Client: How does a binder grip a patch that offers mostly small or nonpolar side chains, with glutamates alongside? My target is a bacterial corrinoid adenosyltransferase, and I have a 64-residue minibinder.

Target: MSIVTKTGDGGTTGLFGGERLPKDHPRIHAYGTVDELNAAIGVARATSGMPAGINVQLLEIQHMLFRVGGDLATPLTKRAKEDRVSPDHTKKIEGWLSALEELLPPQTAFILPGGSPASASLHLARTICRRAERWVVALSATEEINAEVRVFLNRLGDYLFLAARMTNVGAGIPEQEVEY

Starting binder: DKELKKMIKKALKEAMKKLKKHDNPLAKHLKKAVKRLMKKLKAGKDKEKILEAVKLIEIMIKSL

Modelled complex:
């Protein structure tokens, strides 16, 4: 059985639920960018020096991002099963975010993304997360979507920033402040 | 709520004991964080946030 179907050669793709859209539709961009985000997190997790505590959380995030992607790919007009993003998913991120806030000193200046390879990788994932959120906002302007998806991605972006700071702390690498 | 505070205090004391066995940047940072969290706990502030921080510290200690 061939995995090459050629149904996308004309610049369209199928949605879960049967509808076809242009490959540049905001919905395709939204869940495609979530897929890219998940891959970037996979890169970060594979990077030497990722603290085990953060790595465990990132693994759970990767599983949740499959749920986010599926939610975005499934129009609300289709019957939503228990596979939608829920406030409980966001609350889990918020708890981890809160823990990181308590462990890190207050930040009084803008910092350059970088330092350890693990921190640099997390910052890259953070920027991809922000782009995914922007596509979700764009999609929501023209279609009803599960509002929890945007909330989840917004919190995840903040988490990735603090996680990146924590990996530098763990490596003993000081943050580099922006020079003006 | 007194029980939560007692549980958190015990966990912070145990974390400090384990952290003192290590001399690396993460352990050094977490020792400072535990001291700061104990001070916040005595002040009666943010018990739930402190609990989440303790949970993360415990996971990080396992990898030291």
């Amino acid at each position: 059985m061939s995995i090459v179907t050629k149904t996308g050669d004309g610049g369209t793709t199928g949605l879960f639920g049967g509808e076809r859209l242009p490959k540049d539709h905001p919905r395709i961009h939204a869940y495609g960018t979530v897929d890219e985000l998940n891959a970037a997190i996979g890169v970060a997790r594979a990077t030497s020096g990722m603290p085990a505590g953060i790595n465990v959380q990132l693994l759970e995030i990767q599983h949740m991002l499959f749920r986010v992607g599926g939610d975005l790919a499934t129009p609300l007009t289709k019957r939503a099963k228990e596979d939608r993003v829920s406030p409980d998913h966001t609350k889990k991120i918020e708890g981890w975010l809160s823990a990181l806030e308590e462990l890190l000193p207050p930040q009084t200046a803008f910092i350059l993304p970088g330092g350890s390879p693990a921190s640099a990788s997390l910052h890259l994932a953070r920027t991809i997360c922000r782009r995914a959120e922007r596509w979700v906002v764009a999609l929501s302007a023209t279609e009803e979507i599960n509002a929890e998806v945007r909330v989840f991605l917004n919190r995840l972006g903040d988490y990735l920033f603090l996680a990146a700071r924590m990996t530098n702390v763990g490596a003993g690498i000081p943050e580099q402040e922006v020079e003006y | 709520d007194k029980e939560l505070k007692k549980m958190i205090k015990k966990a912070l004391k145990e974390a400090m004991k384990k952290l003192k066995k290590h001399d690396n940047p993460l352990a050094k940072h977490l020792k400072k964080a535990v001291k700061r969290l104990m001070k916040k706990l005595k002040a009666g502030k943010d018990k739930e946030k402190i609990l989440e921080a303790v949970k993360l510290i415990e996971i990080m200690i396992k990898s030291l």

Consultant: It has to cover nonpolar surface while accommodating charge and exposed backbone. All structures and outcomes here are computed, not measured. Binder helices 2 and 3 meet the target around G53, along G95 to L103, and from M166 to G172.

Client: The starting design is our baseline until a step improves on it. Binder L26 rests on target G170. Is predicted binding diminished in the L26I variant?

Consultant: Yes, diminished, so leucine stays. I26 still rests on G170, and the contacts don't explain the loss.

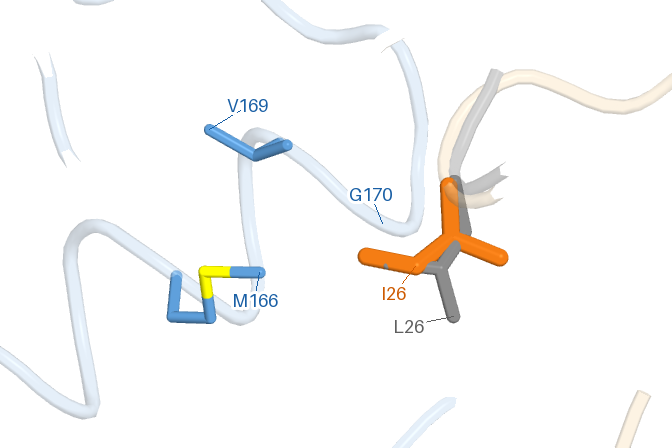
L26I near target M166, V169 and G170, with the old side chain gray, the new one orange and target residues blue. In every panel, a dashed line is a polar contact in that particular model; the text follows the consensus of the predictions, so the two can differ.

Client: Binder P25 lies against target A171 and G172. After P25L, does modelled binding go down?

Consultant: Yes, sharply. Leucine only grazes G170, A171 and G172. Proline's compact ring probably provides a fit that a longer side chain cannot.

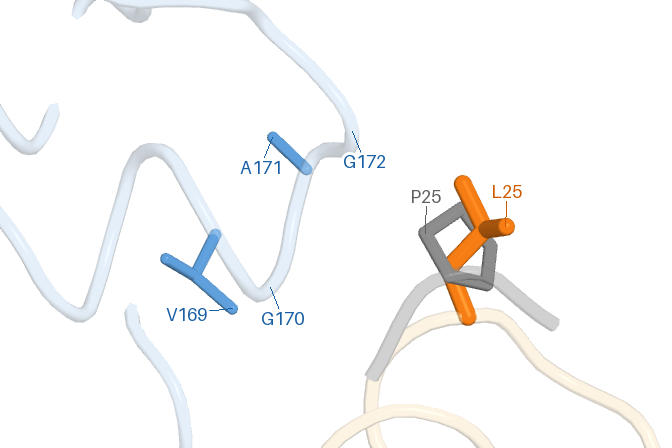
P25L beside target G170, A171 and G172.

Client: Binder K40 forms a salt bridge with target E102. Is K40Y expected to attach better?

Consultant: No, less well. Tyrosine hardly reaches E102, and binder K49 loses its contact there. Binder M60 gains target P51, and binder D46 no longer sits near the like-charged E102, but the lost salt bridge seems to matter more.

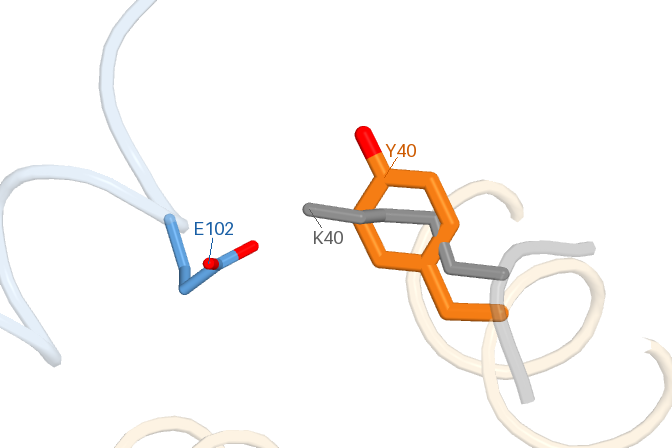
K40Y beside target E102.

Client: Binder I57 sits against target L103. Assess whether I57V damages predicted binding.

Consultant: It doesn't; predicted binding is about the same. Valine keeps the contact, and binder A53 also meets L103, perhaps compensating for the shorter side chain. The baseline keeps I57.

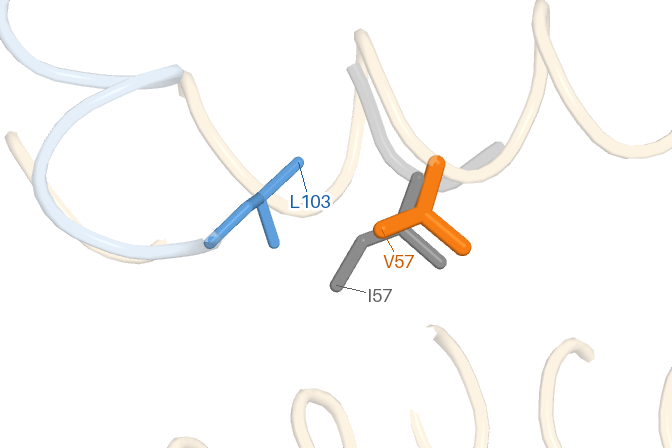
I57V beside target L103.

Client: Back to binder P25, against target A171 and G172. Is computed binding diminished in the P25W variant?

Consultant: Yes, greatly, and the binder has no reliable placement. Both larger replacements fare badly, suggesting that proline's size or backbone constraint matters.

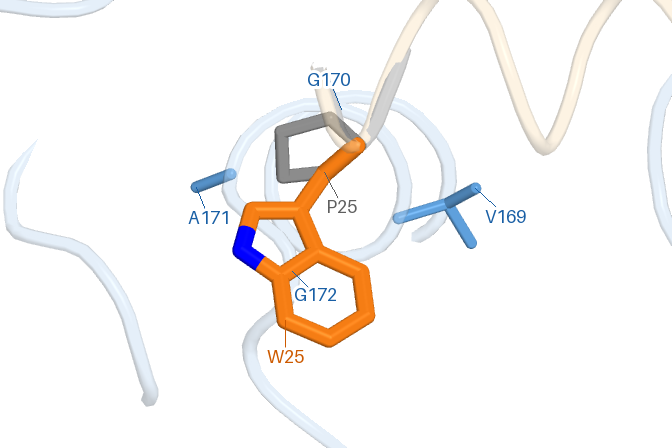
P25W with target V169 through G172.

Client: Binder M60 contacts target I54 and M166. After M60N, does predicted binding go down?

Consultant: Yes, it goes down. Asparagine hydrogen-bonds to the backbone of target A52 and G53, while binder L26 gains a backbone hydrogen bond with G170 and binder A53 meets L103. These gains apparently cannot repay the lost nonpolar packing and the cost of stripping water from an amide.

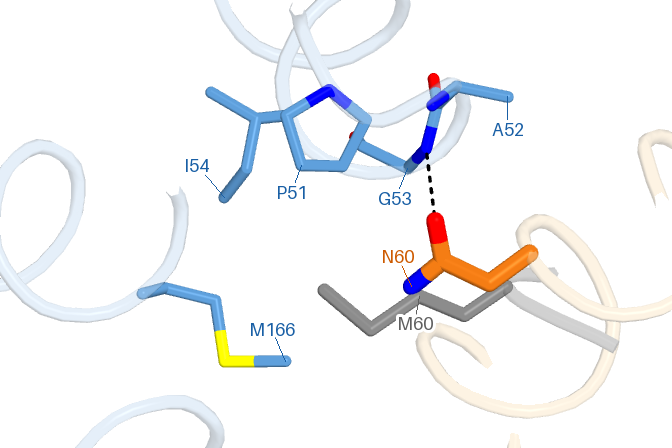
M60N among target A52, G53, I54 and M166.

Client: Binder R36 hydrogen-bonds to the backbone of target E102 and L103, binder E52 touches G95 and A99, and binder L56 nestles among G53, A99, L100 and L103. With R36W, E52M and L56D together, is the binder predicted to attach better?

Consultant: No, far less well, and no dependable bound arrangement emerges. Putting aspartate's charge into a nonpolar patch is a plausible cause, but this step cannot separate the mutations.

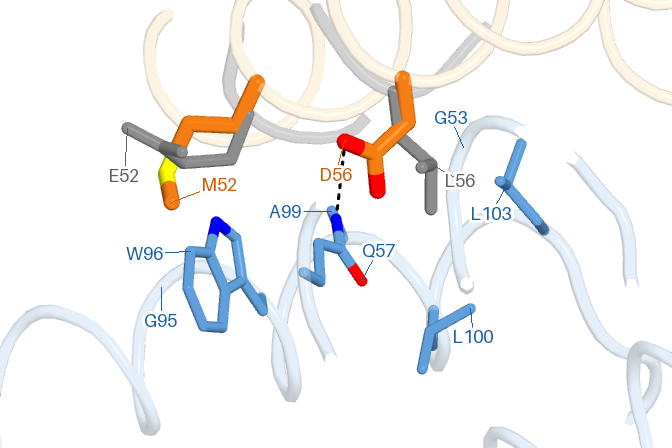
L56D and E52M with target G53, G95, A99, L100 and L103.

Client: Binder L26 touches target G170, L56 covers that same nonpolar patch, and I57 meets target L103. Assess whether combining L26M, L56I and I57L damages modelled binding.

Consultant: It does; modelled binding suffers. M26 reaches target P51 and M166 as well as G170, but I56 retains only A99, and L57 just brushes L103. Thinner packing around L103 may be responsible, though no mutation is isolated.

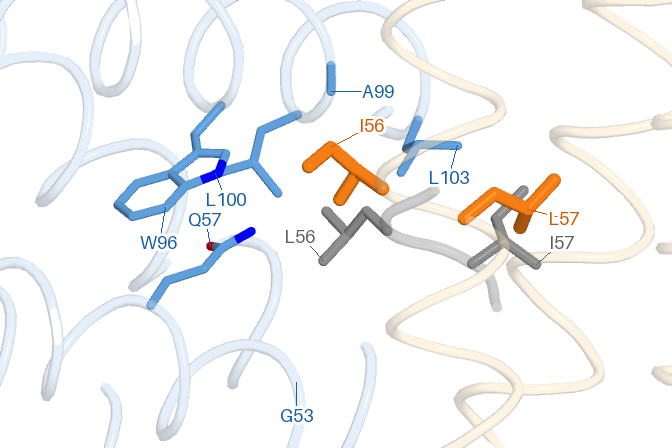
L56I and I57L near target G53, A99, L100 and L103.

Client: Binder L26 and I57 rest on target G170 and L103 respectively, while binder L30 skims L103 and M166. Is predicted binding diminished with L26V, L30N and I57H?

Consultant: Yes, severely, and the binder's position becomes uncertain. Polar groups facing L103 could be costly, as could shortening residue 26. The starting design remains the baseline.

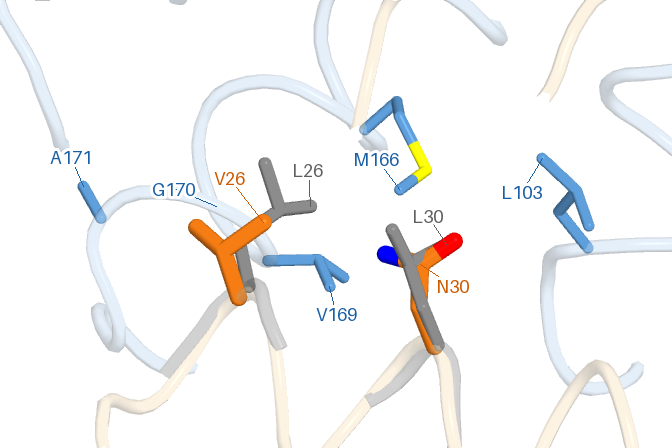
L26V and L30N, laid onto the earlier design's pose, near target L103, M166 and G170.

Client: Binder R36 hydrogen-bonds to the target backbone at E102 and L103. After R36F alone, does computed binding go down?

Consultant: Yes, it falls. Phenylalanine makes only glancing contact with E102. Its ring cannot donate hydrogen bonds to backbone carbonyls as arginine does, which likely explains the drop.

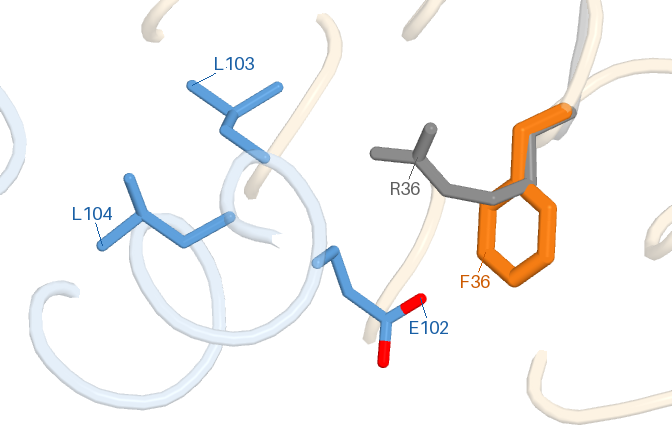
R36F near target E102, L103 and L104.

Client: Binder E52 lies over target G95 and A99. Is E52D expected to attach better?

Consultant: No, about as before. Aspartate keeps the charge and the same contacts, so glutamate's extra length seems to add little. The baseline is unchanged.

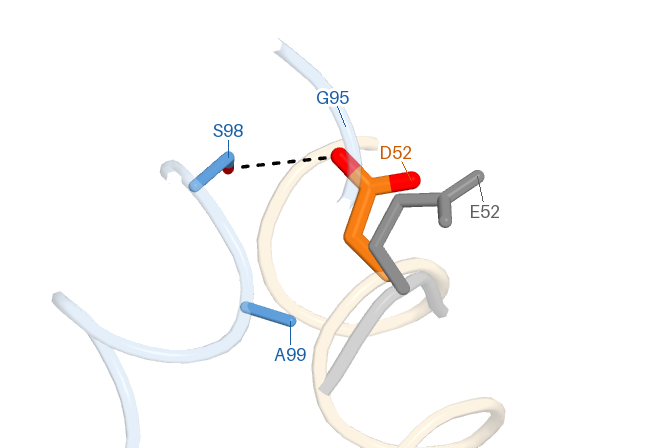
E52D beside target G95, S98 and A99.

Client: Binder I59 presses on target G53. Assess whether I59A damages predicted binding.

Consultant: It doesn't; predicted binding improves, and I59A enters the baseline. Alanine only brushes target A52 and G53, but binder S63 now settles against A52. A small side chain may let helix 3 sit more comfortably against this glycine.

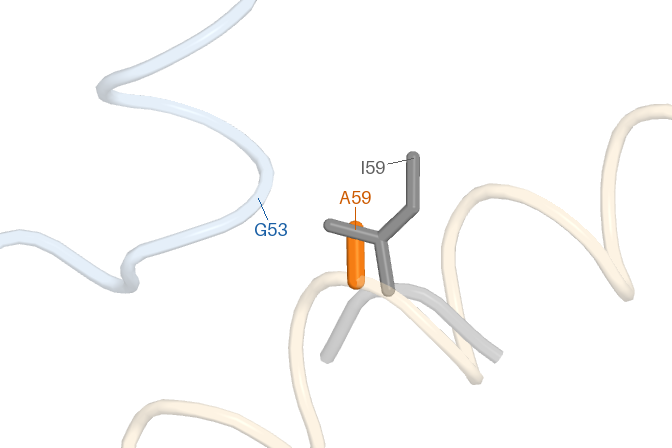
I59A beside target G53.

Client: Binder A59 now lightly touches target A52 and G53. Is modelled binding diminished in the A59H variant?

Consultant: Yes, greatly, so alanine stays. Histidine presses on G53, and binder K49 and A53 gain contact with target S98 and A99 respectively, but binder P25 loses A171. Both isoleucine and histidine trail alanine, suggesting that bulk here disturbs how the binder sits.

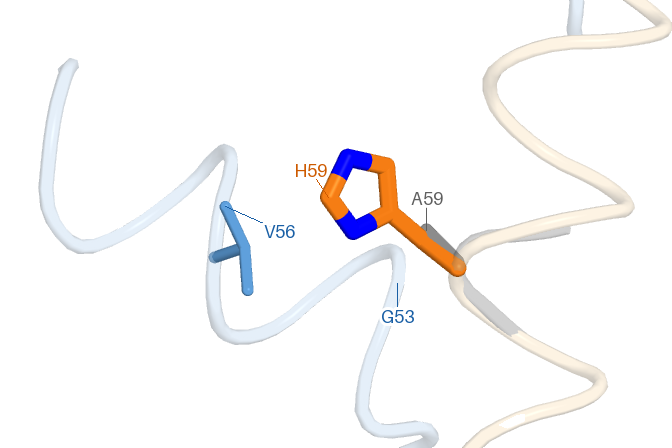
A59H near target G53 and V56.

Client: In this baseline, binder A33 grazes target L103, binder K49 rests on E102, and binder E52 skims G95 and A99. After A33I, K49R and E52R, does predicted binding go down?

Consultant: No, it goes up instead, and all three join the baseline. I33 packs against L103. R49 forms salt bridges with target E101 and E102, both new arginines hydrogen-bond to target S98, and R52 lies on G95.

Elsewhere, binder L30 meets L103, R36 forms a salt bridge with E102, S63 trades packing on A52 for a hydrogen bond to its backbone, and M60 loses I54. Better charge matching and fuller coverage of L103 probably help, but the credit belongs to the combination.

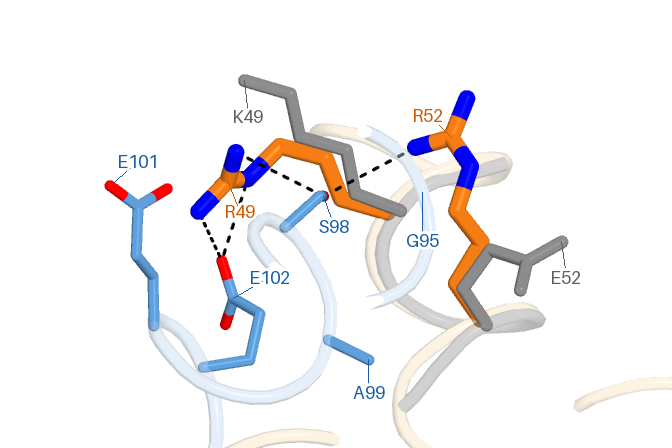
K49R and E52R with target G95, S98, E101 and E102.

Client: Binder L26 now touches target G170 and shares a backbone hydrogen bond with it. With L26M alone, is the binder predicted to attach better?

Consultant: Yes, it is, and this becomes the baseline. Methionine keeps those interactions and reaches target P51 and M166, while binder M60 regains I54 and S63 packs against A52 again. A flexible, unbranched chain seems suited to spanning this nonpolar surface. That points to L56I or I57L in the earlier combination's decline, although the baseline has changed since.

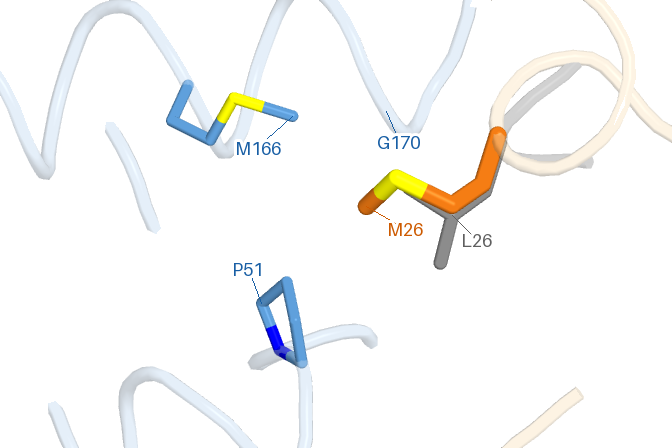
L26M among target P51, M166 and G170.

Client: Binder L37 scarcely contacts target E102. Assess whether L37W damages computed binding.

Consultant: It does; computed binding suffers badly, so leucine stays. Tryptophan lies against E102, but binder K40 loses its salt bridge there, R49 its hydrogen bond to S98, and L30 its contact with L103. The large ring probably crowds its neighbors out of position.

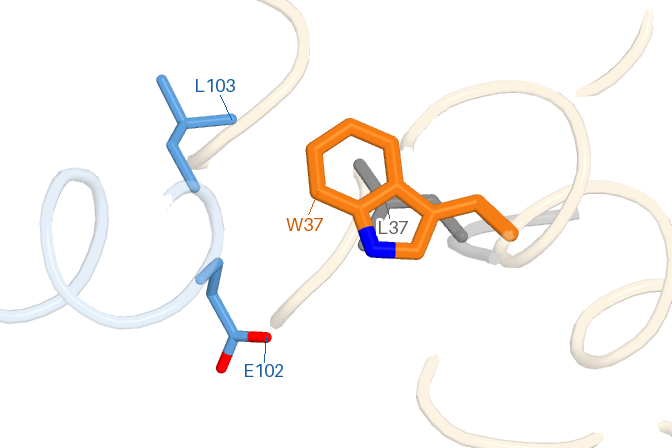
L37W beside target E102 and L103.

Client: Binder M60 now rests on target P51 and I54. Is predicted binding diminished in the M60I variant?

Consultant: No, it is essentially undiminished, though without a gain methionine stays. Isoleucine only skims target P51, G53, L103 and M166, and binder M26 loses its backbone hydrogen bond, so the contacts don't explain the tie. Given the asparagine result, nonpolar character may matter more here than exact shape.

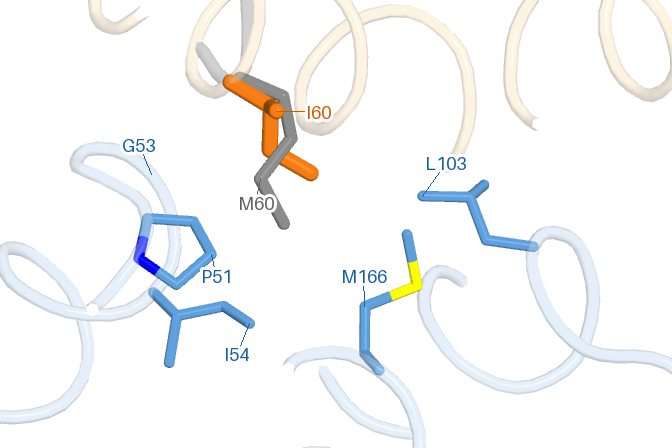
M60I among target P51, G53, I54, L103 and M166.

Client: Which design is best overall?

Consultant: The one carrying L26M, A33I, K49R, E52R and I59A. It is predicted to bind far better than the start, with a confidently modelled interface.

Final binder: DKELKKMIKKALKEAMKKLKKHDNPMAKHLKKIVKRLMKKLKAGKDKERILRAVKLIEAMIKSL

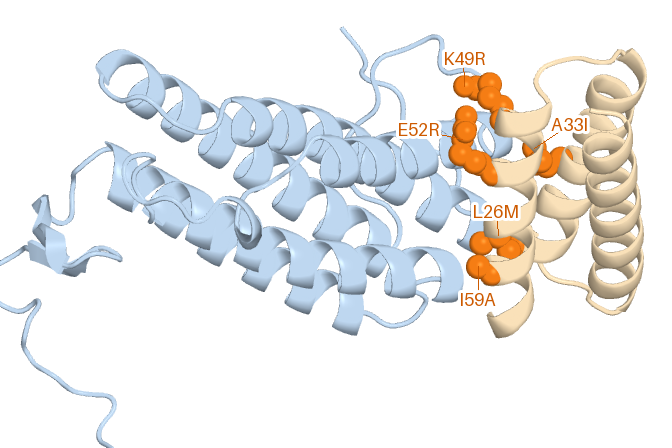
The whole final complex, with the target pale blue, the binder pale orange and side chains that differ from the start as orange spheres.

Client: What does this target want from a binder?

Consultant: The predictions favor a nonpolar center, with binder L56 covering target G53, A99, L100 and L103, and binder L30, I33 and I57 gathered around L103. Valine is tolerated at 57. Nearby, they favor a compact proline at binder position 25, methionine at 26 reaching target P51 and M166, and methionine or isoleucine at 60. Position 59, opposite target G53, does best with a small side chain.

Along the acidic edge, they favor positive side chains: binder K40 and R49 pairing with the glutamates, and R52 reaching target S98, though I33, R49 and R52 are supported only as a set. Binder H29 hydrogen-bonds to the target backbone at L103, but no step tests it. Arginine is preferred to phenylalanine at 36, even though it is not among the final design's main contacts.

The predictions argue against bulk at binder positions 25, 37 and 59, aromatic rings in place of R36 or K40, and polar groups on the nonpolar face. An added contact appears worthwhile only when the surrounding interface still fits.